The target was a PASTA domain-containing protein from Pseudonocardiaceae, and the sequence used may cover only one domain of it. The binder was an antibody Fv, with its heavy and light chains marked here as H: and L:.

Target sequence: MEQPDMVEVPNLVGLTVPIARGLGHDAGLVVTGPDLDGPALGALTWPGTWVVTAQNPPGGRRLRRADVVRIEFEKFREHGGA

Starting design: VH: QVQLQQSGADLVRPGASVKLSCTASGFTFTSSVMHWVKQRPEQGLEWIGRILPSSGATKYAPKFQDKATLTADTSSNTAYLQLSSLTSEDTAVYYCGRFQINASWGQGTTLTVSS VL: DIVMTQSQKLMSTSVGDRVSITCKASQIVGIDLAWYQQKPGQSPKPLIYLASRRHTGVPDRFTGSGSGTDFTLTINNVQSDDLADYFCLQLSGTSSTFGAGTKLELK

Modelled complex:
């Protein structure tokens, strides 16, 4: 029995959402918002700049290629808010 | 504690190839993004590329596309930078590192290319 | 490639002063911008990530600001230990790029 196309989830926490999405896609995964049936990630992270605060599954977990990593995020504020 | 331990200084002849190493400890190597940077004496820093260690997925700066090859060995938590067809322009200090919130840099490896 | 321009190559200052080091991107990089400090013979030291967040252990006299294309590293109450080279790095594009650096020296 084989496990073809297994890929490891990168750590996306702390990245801006566009960078996290690109990194997930480079790893062979799909990065989405917290609710798979909810609005698209682009709609949830507009306007402004958004930073990833959590992901599921966590970095280091193995998934099949094209599997989903769900992210949570918050709007960035320049002066150290978070 | 986070550490990026790089291989020691190397002296090589023009036309040769070299493989520099960067061994990680104190964080999860397989889920990180490993970057490589070149610095020539009294010059700025040049980004070479980065690798996702588990998948082997890479991106390179255009200048280094045909010069550098990034690989990683997840069993030894080691990232590698291979430089080919060496010239005197490749004489530099080479750093490995992580960027953004988890930023950390290795100590650097001095490469000297001389006849 | 996104070109990062640090228009001041050398800045002279005195202990206690306030200095501002600028970095301008040729394309929008949002907040995917970092600042690094480097002293001779040493690896770069992380100062700022996400344009304005200080790394752990960085004194609060270091302040990063800006977004989009125009960024500033401000050092309040300059200390002799702050005399170093300072580089910005963009992490937004297909490739990342550094600014050429700004050397801060004592008058």
């Amino acid at each position: 029995m084989e496990q073809p196309d297994m890929v490891e989830v990168p750590n996306l926490v702390g990245l801006t959402v566009p960078i996290a999405r690109g990194l997930g896609h480079d790893a062979g995964l799909v990065v989405t918002g917290p609710d798979l049936d909810g609005p698209a990630l682009g709609a949830l992270t507009w306007p402004g700049t958004w930073v990833v605060t959590a992901q599921n599954p966590p970095g280091g977990r193995r998934l099949r290629r094209a599997d989903v990593v769900r992210i949570e995020f918050e709007k960035f504020r320049e002066h150290g808010g978070a | 504690q986070v550490q990026l331990q790089q291989s020691g200084a190397d002296l090589v002849r023009p036309g040769a190839s070299v493989k520099l190493s960067c061994t990680a400890s104190g964080f999860t190597f397989t889920s990180s993004v490993m970057h490589w940077v070149k610095q020539r004496p009294e010059q700025g820093l040049e980004w070479i590329g980065r690798i996702l260690p588990s998948s082997g997925a890479t991106k390179y700066a255009p200048k280094f596309q045909d010069k550098a090859t990034l690989t990683a060995d997840t069993s030894s938590n080691t990232a590698y930078l291979q430089l080919s067809s060496l010239t005197s322009e490749d004489t530099a200090v080479y750093y490995c590192g992580r960027f953004q919130i988890n930023a950390s840099w290795g100590q650097g490896t001095t490469l000297t290319v001389s006849s | 490639d996104i070109v990062m321009t640090q228009s001041q190559k050398l800045m002279s200052t005195s202990v206690g002063d306030r200095v501002s080091i600028t970095c301008k991107a040729s394309q929008i990089v949002g907040i995917d911008l970092a600042w690094y400090q480097q002293k001779p013979g040493q690896s770069p030291k992380p100062l700022i990530y996400l344009a304005s967040r200080r790394h752990t252990g960085v004194p609060d006299r270091f302040t990063g600001s800006g977004s989009g294309t125009d960024f500033t590293l401000t050092i309040n109450n300059v200390q002799s230990d702050d005399l170093a080279d300072y580089f910005c790095l963009q992490l937004s594009g297909t490739s990342s790029t550094f600014g050429a650096g700004t050397k801060l020296e004592l008058k």

Residues are numbered sequentially along each chain, not by an antibody scheme, and those without a prefix belong to the target. All structures and binding effects described here were predicted computationally, not measured.

The site spanned helix, strand and loop. In the starting model, CDR-H1 and CDR-H2 met the stretch from Glu8 to Asn11, nearby Gly59, and a helical face bearing Leu23, Asp26 and Ala27. The light chain covered Thr16, Ile19, Thr49, Val51 and the loop from Phe76 to Glu78. Each candidate was compared with the parent sequence, meaning the best design up to that point.

The interface after H:Ser31Asp was predicted to be far less stable. In CDR-H1, the serine had rested against Pro10 and Gly59 while its backbone hydrogen-bonded to that of Asn11. The candidate gave no reliable pose, so its contacts were unknown. Aspartate may have been awkward to fit here, and it would have brought negative charge close to Glu8. The change was dropped.

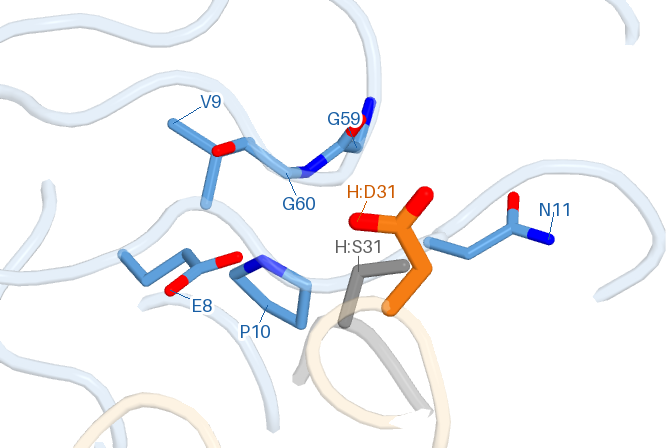
H:Ser31Asp laid onto the parent's pose near Glu8, Pro10, Asn11 and Gly59, with the old side chain gray, the new one orange and target residues blue. Dashes in these pictures mark polar contacts in a single prediction; only those that persist from model to model count as bonds in the text.

With L:Ser52Gly, the modelled hold on the target loosened sharply. This CDR-L2 serine had lain against Glu78, and the glycine version could not be placed with confidence. Besides removing the side chain, glycine frees the backbone, which might have unsettled the neighbouring L:Leu50 and L:Arg53 where they met Phe76. Serine stayed.

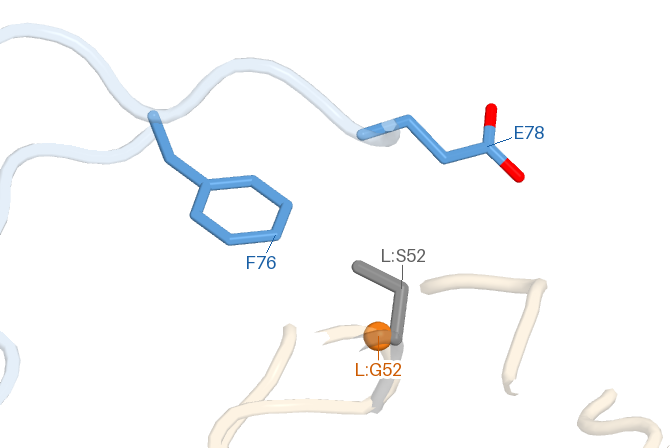
L:Ser52Gly beside target Phe76 and Glu78.

The H:Ser55Thr variant was predicted to be less able to bind. The serine, in CDR-H2, had only grazed Ala27, and no dependable pose emerged for threonine. So slight a contact did not explain the loss, although branching next to the backbone may have suited this loop poorly. The change was not kept.

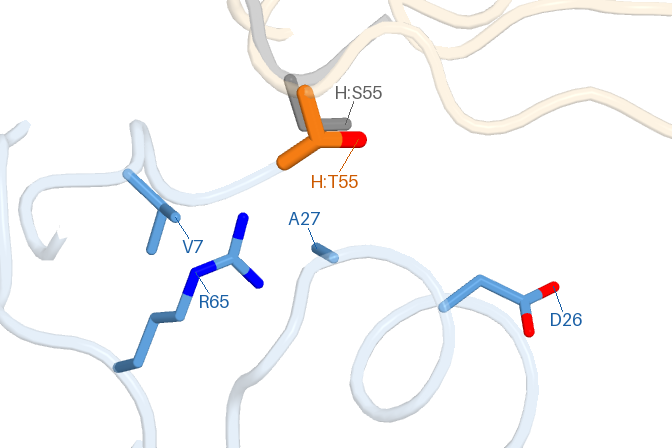
H:Ser55Thr near target Asp26 and Ala27.

After H:Thr30Val, the computed interface was about as stable as before. This CDR-H1 threonine had both touched Glu8 and hydrogen-bonded to it, whereas valine, similar in shape but lacking the hydroxyl, only touched it. Elsewhere, H:Ser54 gained a hydrogen bond to the Glu8 backbone, H:Ser55 settled against Ala27 and L:Ser52 left Glu78. The hydroxyl seemed dispensable or compensated for, and the parent sequence stood.

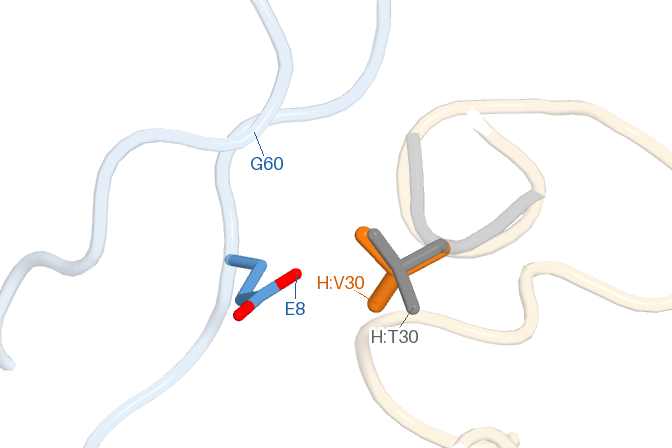
H:Thr30Val with target Glu8 and Gly60.

With L:Ile31Met, the predicted hold became much weaker. The CDR-L1 isoleucine had nestled among Thr16, Thr49 and Phe76, while methionine yielded no trustworthy pose. Both are hydrophobic, so the patch probably favored a compact, branched shape over a long, flexible one. Isoleucine was retained.

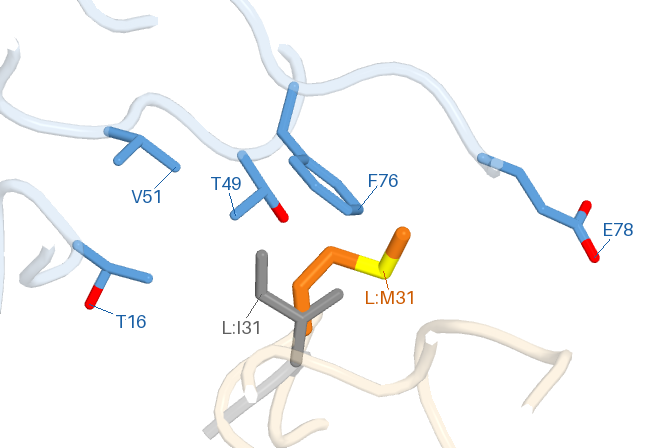
L:Ile31Met among target Thr16, Thr49, Val51 and Phe76.

The H:Leu52Phe variant was expected to be far less able to bind. From CDR-H2, leucine had pressed on the helix at Leu23, Asp26 and Ala27. The candidate had no convincing pose, perhaps because a broad, rigid ring could not follow the surface as leucine did. It was set aside.

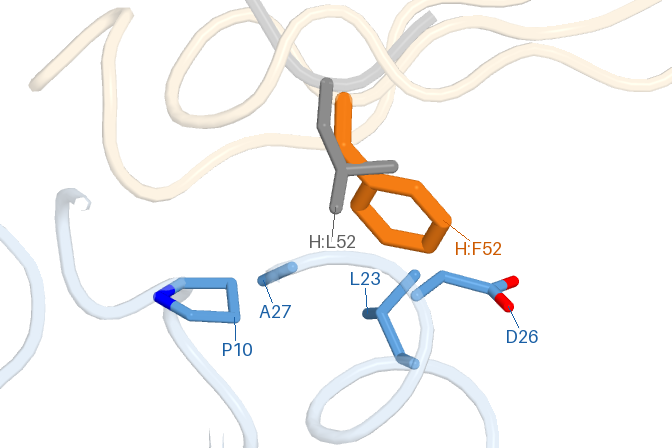
H:Leu52Phe laid onto the parent's pose, with target Pro10, Leu23, Asp26 and Ala27.

The interface after H:Ser31Thr was predicted to be more stable. Threonine kept serine's contacts with Pro10 and Gly59 and the backbone hydrogen bond to Asn11, and it also reached Glu8. Its extra methyl group plausibly filled spare room without adding charge. Around it, H:Leu52 shifted from Asp26 to Pro10 and H:Ser55 bonded to the Asp26 backbone, while H:Lys59 lost its salt bridge with Asp26 and L:Ser52 came away from Glu78. This candidate became the parent sequence.

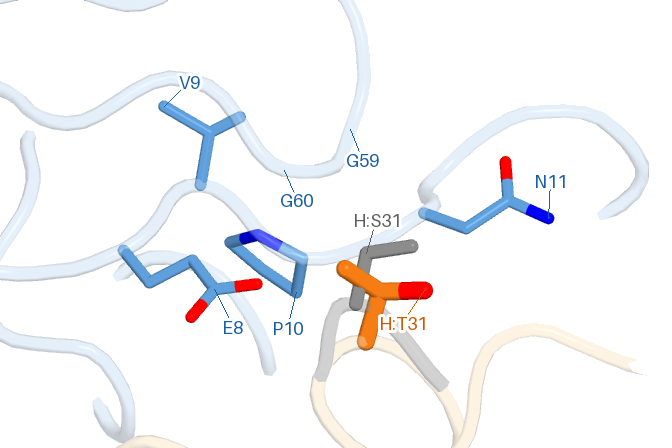
H:Ser31Thr with target Glu8, Pro10, Asn11 and Gly59.

With H:Leu52Ile, the computed hold slackened greatly. Leucine now spanned Pro10, Leu23 and Ala27, but isoleucine touched Asp26 in place of Pro10. H:Ser55 traded its bond to the Asp26 backbone for contact with Ala27, H:Ser54 bonded to the Glu8 backbone, and H:Gln100 lost contact with Leu15. Since both an isomer and an aromatic ring had fared badly, leucine's particular shape seemed to matter, and it stayed.

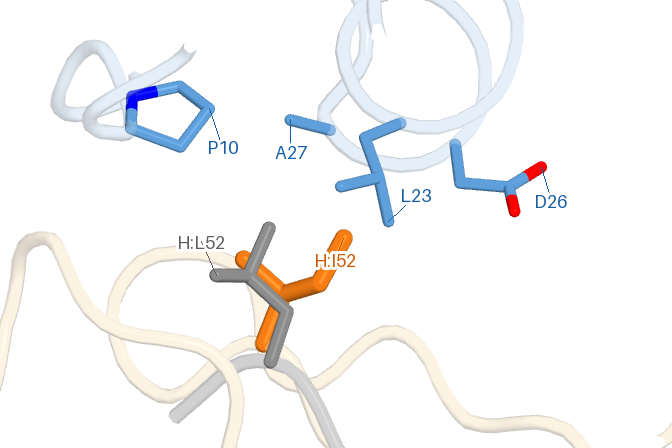
H:Leu52Ile with target Pro10, Leu23, Asp26 and Ala27.

The H:Thr31Gln variant was predicted to bind far less well. Threonine had fitted against Glu8, Pro10 and Gly59, and glutamine produced no reliable pose. Because glutamine is neutral, charge alone could not account for the pattern at this position. More likely, the backbone pairing with Asn11 left room only for a small side chain such as serine or threonine. The change was discarded.

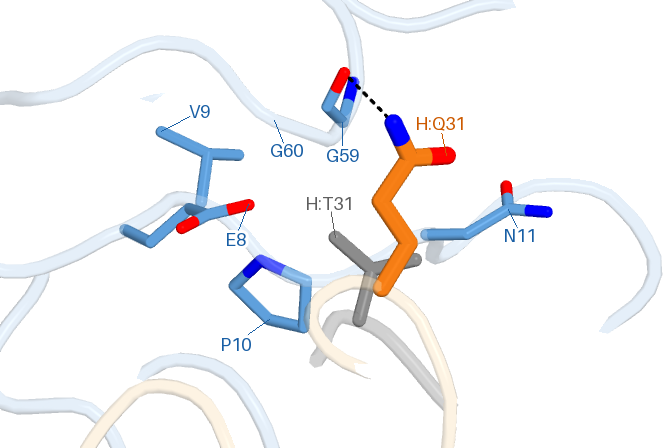
H:Thr31Gln with target Glu8, Pro10, Asn11 and Gly59.

After L:Leu91Ala, the modelled interface remained roughly as stable. Leucine and alanine alike only brushed Ile19 from CDR-L3, suggesting that the larger side chain contributed little. L:Ser52 regained Glu78 and H:Gln100 lost Leu15, with no clear net effect. The parent sequence was kept.

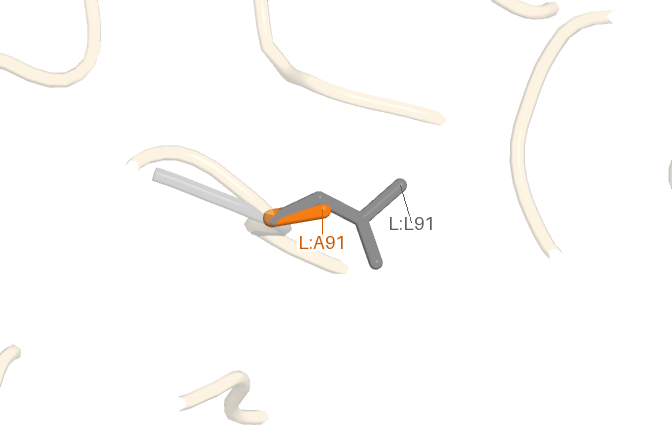
L:Leu91Ala, with no target residue close enough to be drawn.

With H:Ala57Arg, the predicted hold loosened drastically. The CDR-H2 alanine had sat against Asp26, and the arginine candidate could not be confidently positioned. Opposite charges might seem a natural match, but H:Arg50 already paired with Asp26, and another long, positive side chain may have crowded the spot. Alanine remained.

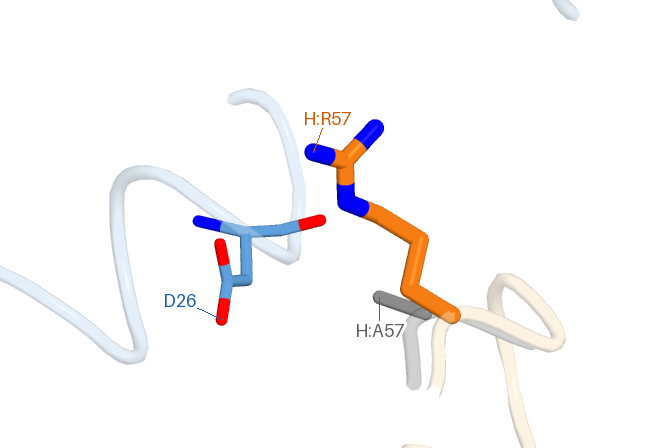
H:Ala57Arg next to target Asp26.

The H:Val33Leu variant was expected to be less able to bind. Both side chains touched Leu23 from CDR-H1, and nothing else shifted, so the contacts did not explain the decline. Valine's shorter reach may simply have matched the gap better. The change was not adopted.

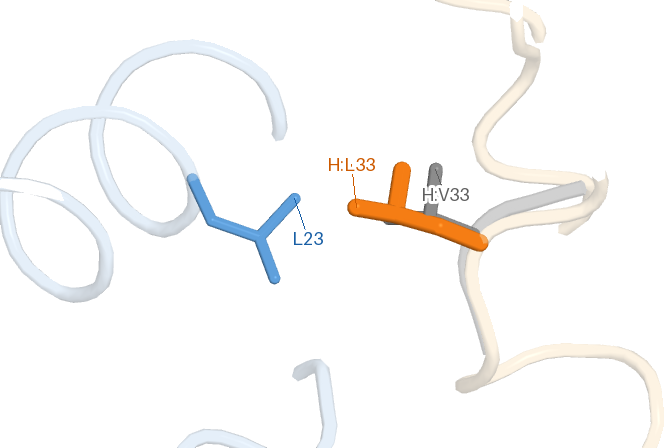
H:Val33Leu next to target Leu23.

The interface after L:Ile31Phe was computed to be much less stable. Isoleucine's fit against Thr16, Thr49 and Phe76 gave way to an uncertain pose. The nearby aromatic ring of Phe76 was apparently no reason to supply another. Together with the methionine result, this pointed to a patch sensitive to shape as well as hydrophobicity, and isoleucine stayed.

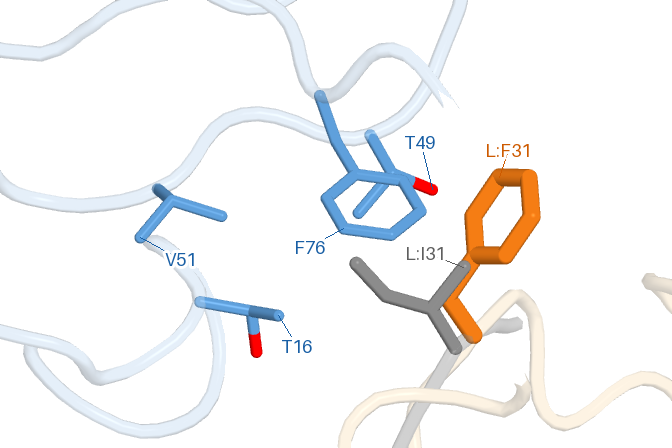
L:Ile31Phe among target Thr16, Thr49, Val51 and Phe76.

With H:Ala57Val, the predicted hold was essentially unchanged. Valine lay against Asp26 as alanine had, and the only other difference was that H:Gln100 left Leu15. The position seemed to accept modest, neutral bulk without rewarding it, so the parent sequence stood.

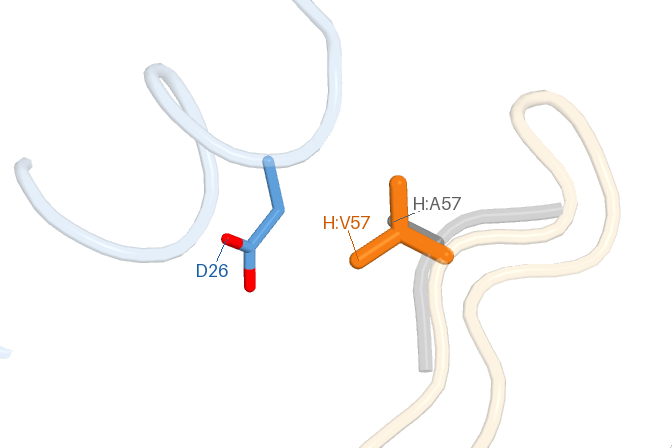
H:Ala57Val next to target Asp26.

The H:Ser32Glu variant was predicted to be far better able to bind. This CDR-H1 serine had made no consistent contact, whereas glutamate formed a hydrogen bond with Asn11. Its longer side chain could span the gap, and a carboxylate is a good hydrogen-bond acceptor. The new bond probably reinforced the neighbouring backbone pairing of H:Thr31 with the same residue. The candidate became the parent sequence, carrying both H:Ser31Thr and H:Ser32Glu.

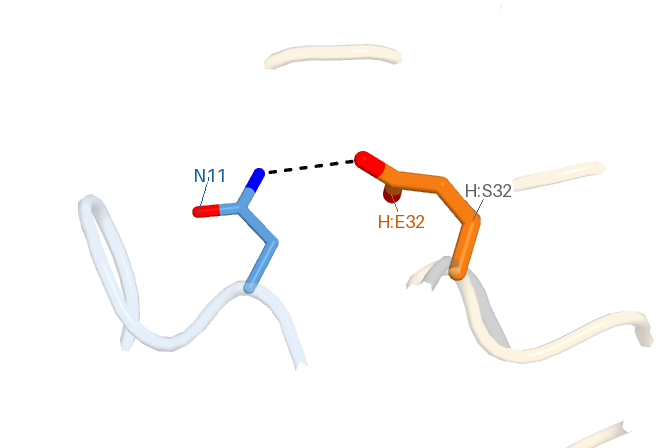
H:Ser32Glu next to target Asn11.

After H:Asn102Ser, the interface was modelled as about equally stable. The CDR-H3 asparagine had just skimmed Asn11, and the shorter serine made no lasting contact. That marginal touch appeared to be worth little, and the change was not carried forward.

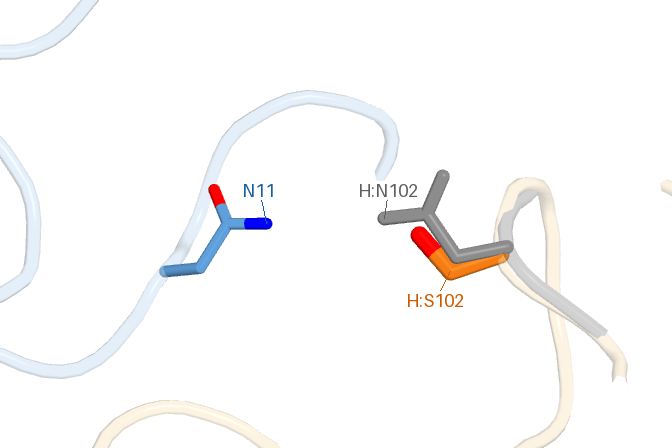
H:Asn102Ser near target Asn11.

With H:Lys59Arg, the computed hold stayed much the same. The CDR-H2 lysine had by then only faint contact with Asp26, and arginine restored a salt bridge there. Exposed ion pairs often gain little over contact with water, and Asp26 already had H:Arg50 as a partner, either of which could explain the flat result. Lysine was retained.

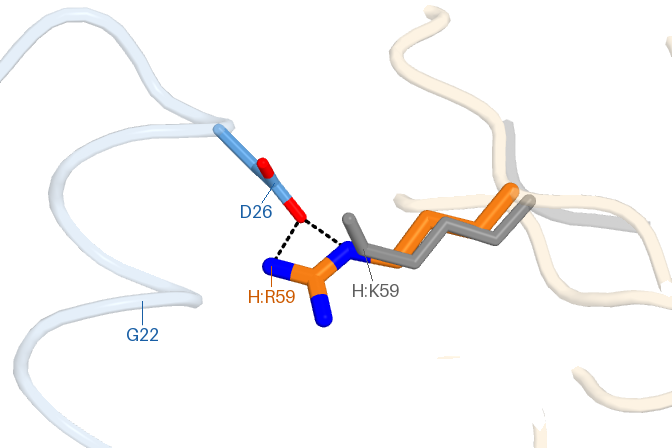
H:Lys59Arg near target Gly22 and Asp26.

The H:Ser55Asn variant was expected to bind about as well as the parent sequence. Asparagine preserved serine's hydrogen bond to the Asp26 backbone, though H:Leu52 lost Pro10 and H:Ala57 lost Asp26. Serine and asparagine both suit tight turns better than threonine does, which might explain the pattern here, although threonine had been tried in an earlier parent sequence. Serine stayed.

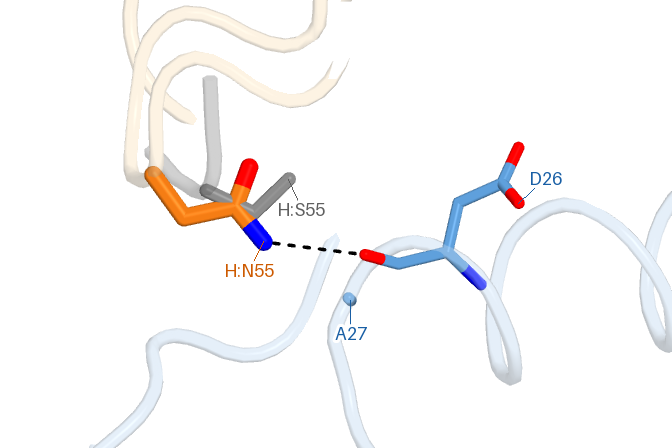
H:Ser55Asn near target Asp26 and Ala27.

The best design overall was the starting Fv with H:Ser31Thr and H:Ser32Glu. It was predicted to bind far better than the start, and its interface was modelled with confidence.

Final design: VH: QVQLQQSGADLVRPGASVKLSCTASGFTFTTEVMHWVKQRPEQGLEWIGRILPSSGATKYAPKFQDKATLTADTSSNTAYLQLSSLTSEDTAVYYCGRFQINASWGQGTTLTVSS VL: DIVMTQSQKLMSTSVGDRVSITCKASQIVGIDLAWYQQKPGQSPKPLIYLASRRHTGVPDRFTGSGSGTDFTLTINNVQSDDLADYFCLQLSGTSSTFGAGTKLELK

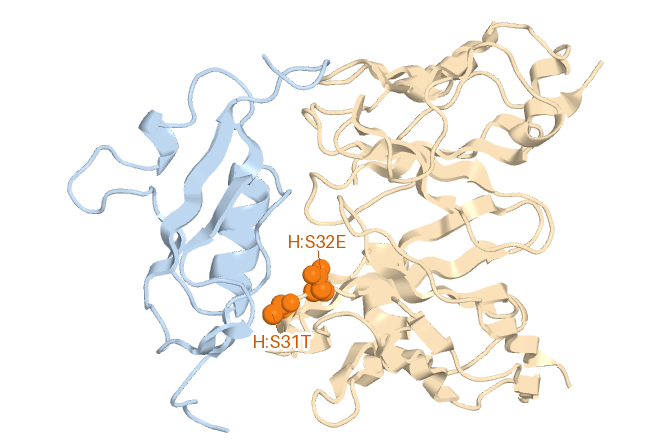
The whole final complex, with the target pale blue, the binder pale orange and the side chains that differ from the start as orange spheres.

For this target, the predictions favored a close fit around Pro10 and Asn11: a small residue at H:31, preferably threonine, with its backbone paired to Asn11, and glutamate at H:32 reaching the same residue. On the helix they favored valine at H:33 against Leu23 and leucine at H:52 across Pro10, Leu23 and Ala27. Near Asp26, serine or asparagine suited H:55, and alanine or valine suited H:57. In the light chain they favored isoleucine at L:31 against Thr16, Thr49 and Phe76, and serine at L:52 beside Glu78. The final model also had H:Arg50 paired with Asp26, L:Asp32 bonded to Thr16, and L:Leu50 and L:Arg53 on Phe76, but these were never varied.

The predictions argued against longer, bulkier or differently branched hydrophobic residues at H:33, H:52 and L:31. They also disfavored aspartate or glutamine at H:31, threonine at H:55, arginine at H:57 and glycine at L:52. The changes tried at H:30, H:59, H:102 and L:91 made little predicted difference, even when a hydrogen bond was lost or a salt bridge gained.